Student: The target is the flagellar assembly factor FliW from Cohnella: MLNGFNDRVFHFKGSVLGFDQFDDFKFFAAEENPSFGYLESVEDPSVGFVAVSPFHFFSGYQFEIEEKVKDELKLVKPEEVLVLSIIHVKNPFTESTVNLMAPLIINVTNNQGRQMILTQPSMYGTKEKLLVPSSKEGGEDAC

The starting binder is a nanobody, numbered sequentially along its chain: DVQLVESGGGLVQPGGSLRLSCAASESLARYIFLAWYRQGPGEQRELVAVIIGRDITSYADSVKGRFTISRDNAKNMVYLLMSNLRPEDTAVYYCNRLGATPWGQGTQVTVSS

In silico complex, binder last:
Amino acid sequence: MLNGFNDRVFHFKGSVLGFDQFDDFKFFAAEENPSFGYLESVEDPSVGFVAVSPFHFFSGYQFEIEEKVKDELKLVKPEEVLVLSIIHVKNPFTESTVNLMAPLIINVTNNQGRQMILTQPSMYGTKEKLLVPSSKEGGEDAC
Amino acid sequence: DVQLVESGGGLVQPGGSLRLSCAASESLARYIFLAWYRQGPGEQRELVAVIIGRDITSYADSVKGRFTISRDNAKNMVYLLMSNLRPEDTAVYYCNRLGATPWGQGTQVTVSS
Repeated sequence: MLNGFNDRVFHFKGSVLGFDQFDDFKFFAAEENPSFGYLESVEDPSVGFVAVSPFHFFSGYQFEIEEKVKDELKLVKPEEVLVLSIIHVKNPFTESTVNLMAPLIINVTNNQGRQMILTQPSMYGTKEKLLVPSSKEGGEDAC
Repeated sequence: DVQLVESGGGLVQPGGSLRLSCAASESLARYIFLAWYRQGPGEQRELVAVIIGRDITSYADSVKGRFTISRDNAKNMVYLLMSNLRPEDTAVYYCNRLGATPWGQGTQVTVSS
């Protein structure tokens, strides 16, 4: 649940593509929609991006974390891992897409993270359609 | 939980402008997604505009270029500046946290034909 990570500072050390000059991001959980979050650069608060827990929206989403990444982040147990996917916000918002090829991998015990590019790109794209539950209450978009 | 109260609606002529206001009962700084929805007569409620974090915005195609959403966290306010209004913009407008229940009473906007 993303609410438990609100106000944390995650340390990406320039590993986020498109944001390589920014090392640290403060995380803000969306209280009424726990699958969403906002990451704001500590170095420049005018810089930020929207992210989502991809497993809520893509039930078959799975991948292996590279051993090099596990070593870098000091990952020991699966429960230490938080996965976020960057959202490309579109007009209208219901047309927004998510980058499933390059998840953010975060160790929640030490707040170290990095973006990891998946080696099987044909399975997941960088602009996967996001079904946003903002257009209807209850029913199929209650997730 | 936060209460959001809409105001600023009214009767305007086509081509006119109106600014809707949404007052929050508590600090808005903790809320990432703030949105305006509208519901026309006999229609389903539709998302009109959303503001995410500080200044990331998104608009429905029908209002893009005419409406501007903004937030003022110091005043606990969300605004919708509407310009070049058309009869089809006639609706009850709602301020909301991206579809959260309960909904407020809304504020009526009527664009005379």

Tutor: All structures and outcomes here are computed predictions, and none has been confirmed by experiment.

Student: Does the R30K change in the binder's CDR1 enhance binding to the target?

Tutor: No, predicted binding is about the same. Binder R30 forms a salt bridge with target E31, whereas lysine simply rests against that residue. Keeping a long, positive side chain there may be enough. The starting design remains the incumbent, our best so far.

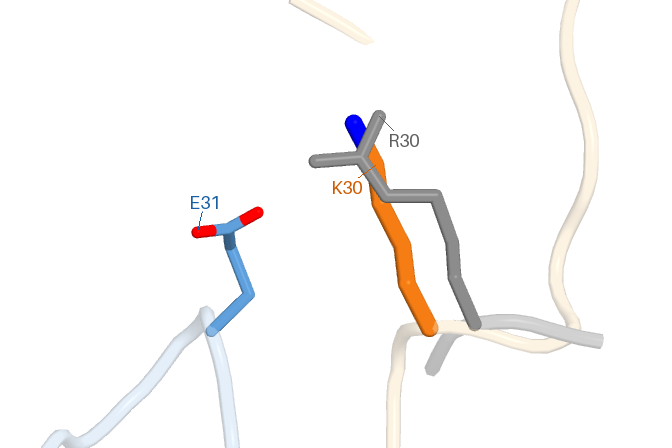
R30K beside target E31, with the old side chain in gray, the new one in orange and target residues in blue. These views use one predicted model apiece and draw its polar contacts as dashes; only those that persist from model to model count as bonds in the text.

Student: Quick check on R54I in CDR2: gain, loss, or wash?

Tutor: A predicted loss, so R54 stays. The arginine only grazes target Y38, P45 and S46, yet with isoleucine the binder cannot be placed reliably. Those light contacts don't explain the loss, though a branched hydrophobic residue may suit this loop poorly.

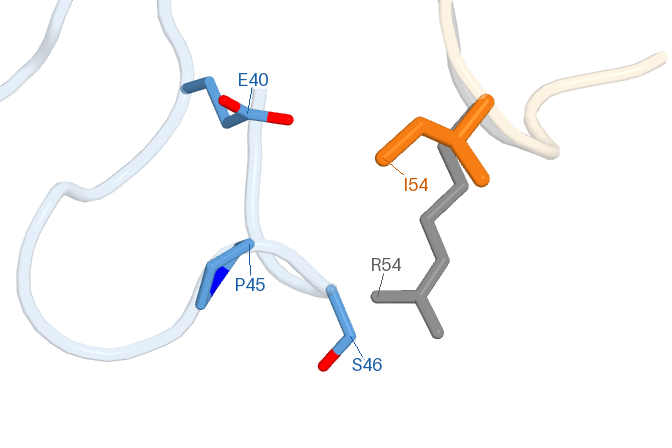
R54I with target E40, P45 and S46.

Student: How would G53A, next door, alter the binder's engagement with the target?

Tutor: It strengthens the modelled engagement, and this design becomes the incumbent. Glycine hardly reaches target Y38, while alanine packs against it, plausibly because the added methyl fills a small gap. Binder framework residue L47 also gains contact with target F93.

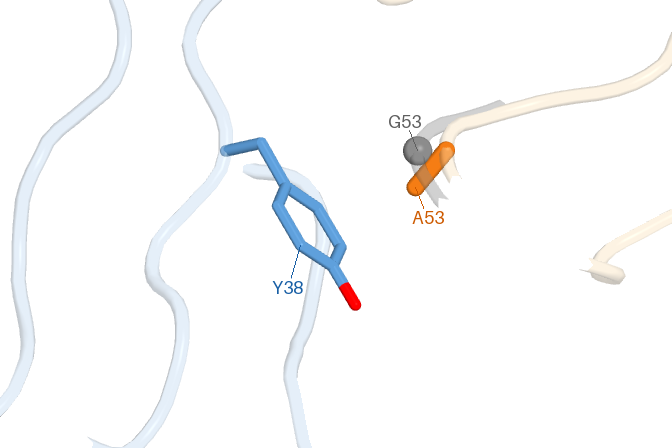
G53A beside target Y38.

Student: Is the F33I design a weaker or stronger partner for the target?

Tutor: Much weaker, the prediction says. In CDR1, F33 lies against target A30, E32, F36 and F93, and its backbone hydrogen-bonds to that E32. With isoleucine, no dependable binding pose emerges. The smaller, branched side chain probably cannot replace a flat ring among the target's aromatic residues.

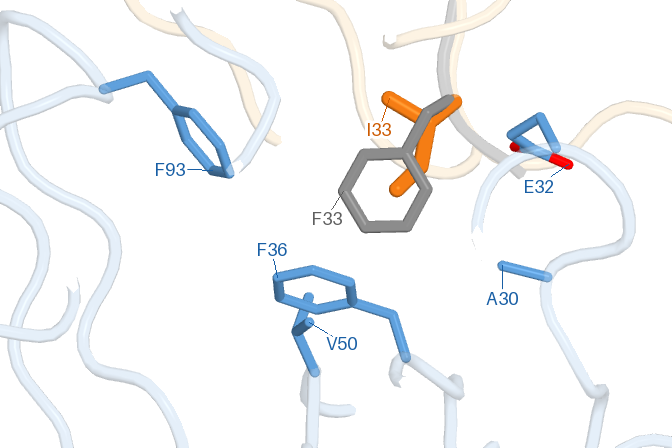
F33I laid onto the earlier design's pose, with target A30, E32, F36, V50 and F93.

Student: True or false: relative to the incumbent, A53N would favor binding.

Tutor: False; it is expected to disfavor binding sharply. Asparagine still meets target Y38, as alanine does, but binder I56 loses its contact with target V89. Since alanine beats both glycine and asparagine, the space may fit a methyl but not a larger polar group.

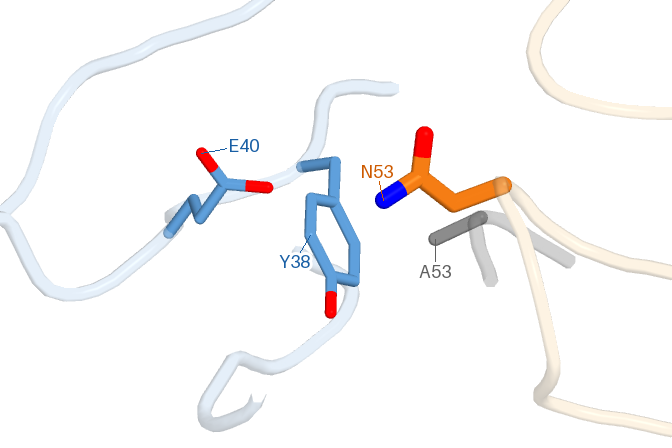
A53N with target Y38 and E40.

Student: In what direction, if any, would R30H together with L98H move binding?

Tutor: Steeply downward, by prediction. In the incumbent, R30 packs against and forms a salt bridge with target E31, while L98 in CDR3 leans on target F93. The new design has no trustworthy pose. Histidine is mostly uncharged and more polar than leucine, so both contacts could suffer, but neither change is isolated.

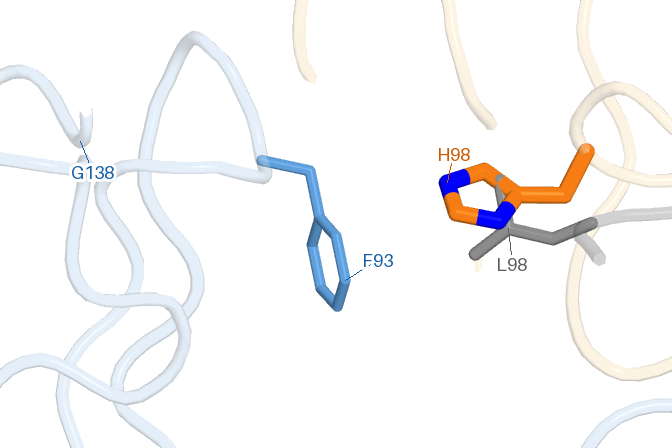
L98H with target F93 and G138.

Student: Does the design with G99D and T101S, both in CDR3, enhance binding?

Tutor: No, computed binding is essentially unaltered, and the incumbent stays. Binder G99 brushes target C143, and aspartate just as lightly brushes target P133 and S135. Neither threonine nor serine at binder position 101 keeps a stable contact, so little seems gained or lost.

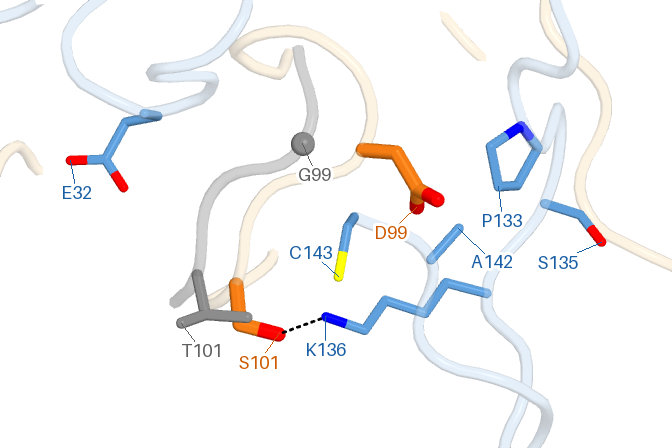
G99D and T101S with target E32, P133, S135, K136, A142 and C143.

Student: F33N with Y59R: gain, loss, or wash?

Tutor: A large predicted loss, with no reliable placement of the binder. The incumbent's F33 ring sits against target F36 and F93, and Y59 in CDR2 hydrogen-bonds through its backbone to target N91. Losing the F33 ring is a plausible cause, given F33I, but Y59R may contribute too.

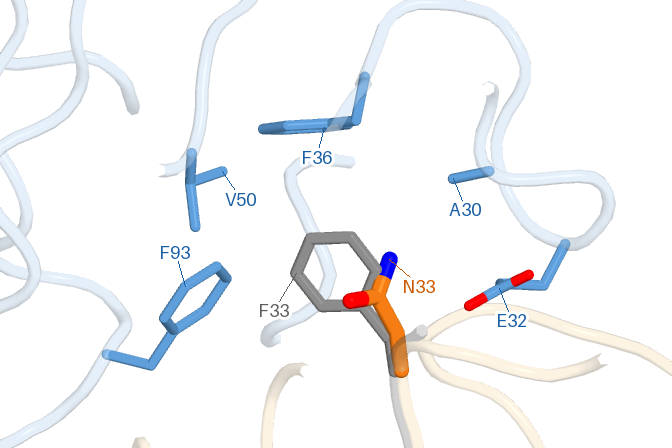
F33N laid onto the earlier design's pose, with target A30, E32, F36, V50 and F93.

Student: How would G99W affect engagement with the target?

Tutor: It strengthens predicted engagement, and joins G53A in the new incumbent. Where glycine only skims target C143, tryptophan packs against target N33, F36, F93, V132 and P133. Its broad ring likely covers a mostly hydrophobic patch that neither glycine nor aspartate can use, apparently outweighing the lost contact between binder L47 and target F93.

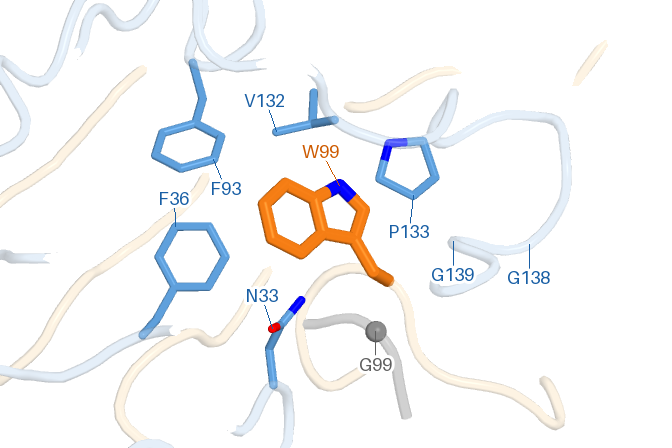
G99W with target N33, F36, F93, V132, P133, G138 and G139.

Student: With Y31V and I32L in CDR1, is the binder a weaker or stronger partner?

Tutor: Stronger, it appears from the prediction, so both enter the incumbent. Binder position 31 stays in faint contact with target E31 and E32. Like isoleucine, L32 nestles against target F28, A30, G37 and Y38 and keeps a backbone hydrogen bond to target E32, though it drops target A29.

Binder R30 trades its salt bridge with target E31 for a hydrogen bond between their backbones, and binder W99 loses target N33. The loop may sit more comfortably, but the contacts don't clearly explain the gain, and neither change can take the credit alone.

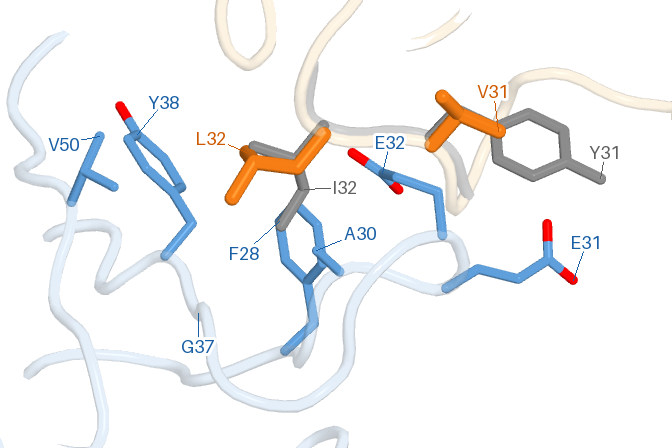
Y31V and I32L with target F28, A30, E31, E32, G37, Y38 and V50.

Student: True or false: against this incumbent, S58N in CDR2 would favor binding.

Tutor: False; it is predicted to disfavor binding heavily. Serine hydrogen-bonds to the backbone of target K90 and F93 and packs against the latter. Asparagine keeps the bond to target F93, loses the one to target K90, and rests on target N91. Binder V50 and I56 lose target F93 and V89 respectively, and binder R30 shifts its packing from target E31 to F28. The longer amide may push CDR2 out of a close fit.

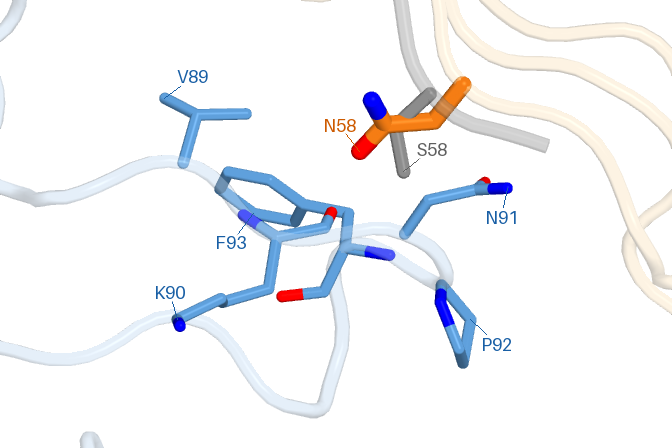
S58N with target V89, K90, N91, P92 and F93.

Student: In what direction, if any, would S58R move binding?

Tutor: Downward, in the prediction. Arginine bonds to the backbone of target V89 and K90, rather than K90 and F93, and lies along target V89, K90, N91 and F93. Binder I56, however, loses target V89. Wider contact evidently need not be better, perhaps because it displaces a neighbor.

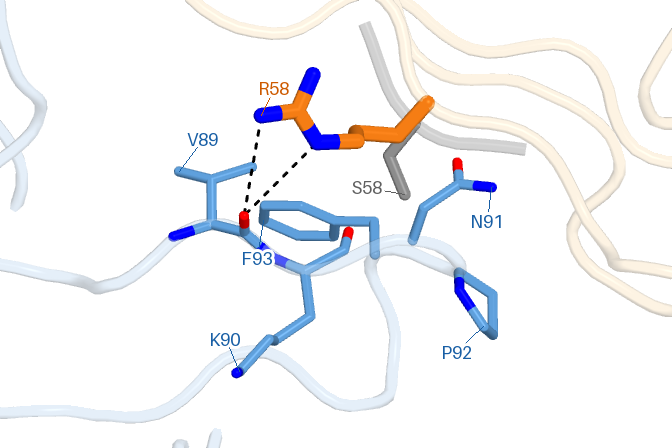
S58R with target V89, K90, N91, P92 and F93.

Student: Does S58D enhance binding?

Tutor: No, it greatly reduces predicted binding. Aspartate touches and hydrogen-bonds to target N91, giving up serine's bonds to the target backbone. Unlike a hydroxyl, its carboxylate cannot donate to a backbone carbonyl, which may matter. Elsewhere, binder V50 loses target F93, binder R30 moves its packing from target E31 to F28, and binder E26 comes near the likewise negative target E31.

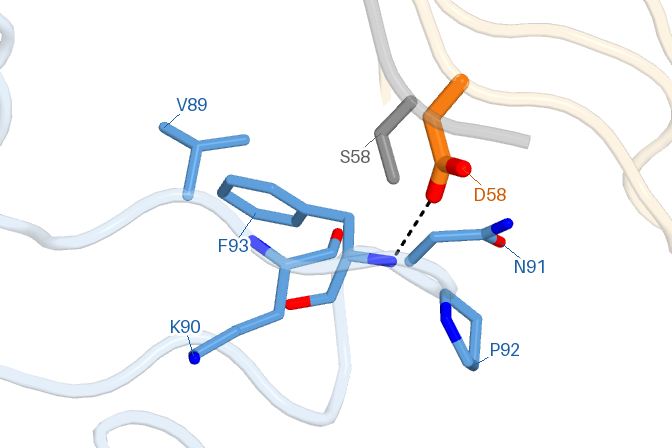
S58D with target V89, K90, N91, P92 and F93.

Student: Quick check on A53K plus S58Y: gain, loss, or wash?

Tutor: A heavy loss, as modelled. Lysine keeps alanine's contact with target Y38, adds target F28 and forms a salt bridge with target E40. Tyrosine rests on target V89 without serine's hydrogen bonds. The pose shifts: binder V31 gains target E32 and binder I52 gains target V50, but binder L32 leaves target F28, and binder I52 and I56 both leave target V89. Crowding is a likely cause, though either change could be responsible.

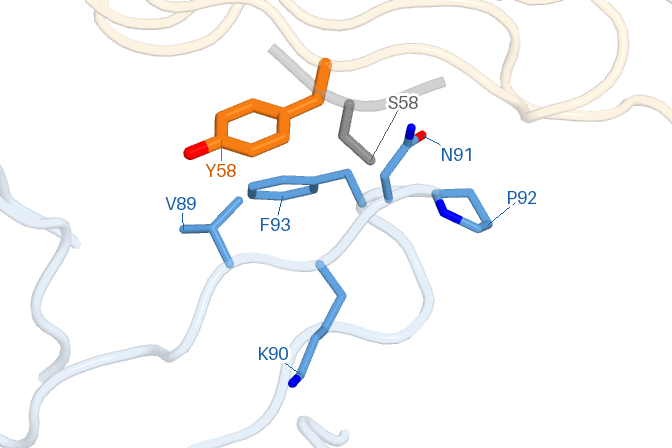
S58Y with target V89, K90, N91, P92 and F93.

Student: How would Y59Q with W99I alter engagement?

Tutor: It weakens predicted engagement. Glutamine preserves the backbone hydrogen bond to target N91. Isoleucine gives up tryptophan's packing against target F36, F93 and V132, and only grazes target C143. Binder R30 gains target F28, and binder S58 gains a hydrogen bond to target N91. The missing tryptophan ring seems the likelier cause, but the changes are not separated.

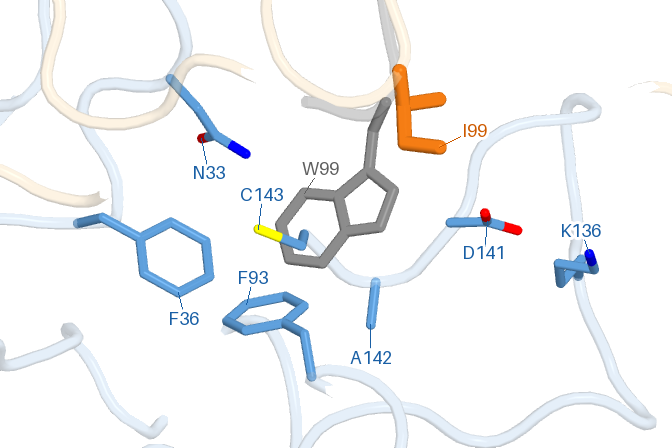
W99I with target N33, F36, F93, K136, D141, A142 and C143.

Student: Which design is best overall?

Tutor: The incumbent carrying Y31V, I32L, G53A and G99W, which is predicted to bind far better than the start: DVQLVESGGGLVQPGGSLRLSCAASESLARVLFLAWYRQGPGEQRELVAVIIARDITSYADSVKGRFTISRDNAKNMVYLLMSNLRPEDTAVYYCNRLWATPWGQGTQVTVSS

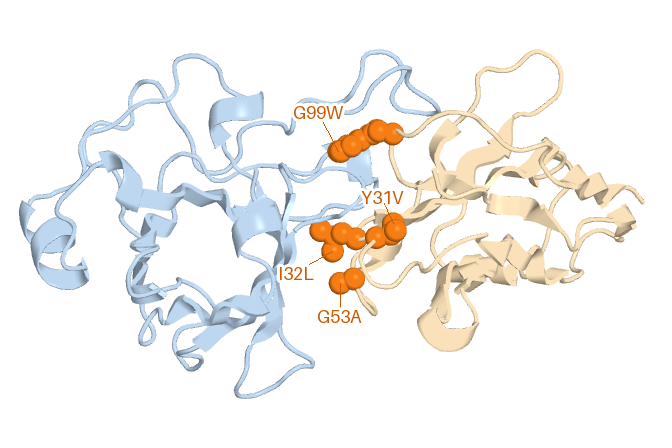
The whole final complex, with the target in pale blue, the binder in pale orange and side chains that differ from the start as orange spheres.

Student: So what does this target want from a binder?

Tutor: The predictions favor hydrophobic cover around target F36 and F93, supplied by aromatic rings at binder positions 33 and 99, with binder L47, V50, I52 and L98 also surrounding target F93. Against target Y38, they favor an aliphatic residue at binder position 32 and a small alanine at 53, while binder I56 reaches both target Y38 and V89.

Among polar contacts, they favor serine at binder position 58, bonded to the target backbone, and arginine at 54, which in the final model bonds to the backbone of target P45. Either arginine or lysine suits binder position 30, beside target E31. Backbone hydrogen bonds tie CDR1 to target E31 and E32, and binder Y59 to target N91.

They argue against removing the binder's rings at 33 or 99, placing isoleucine at 54, or putting larger or charged side chains at 53 or 58, even when these make new contacts of their own.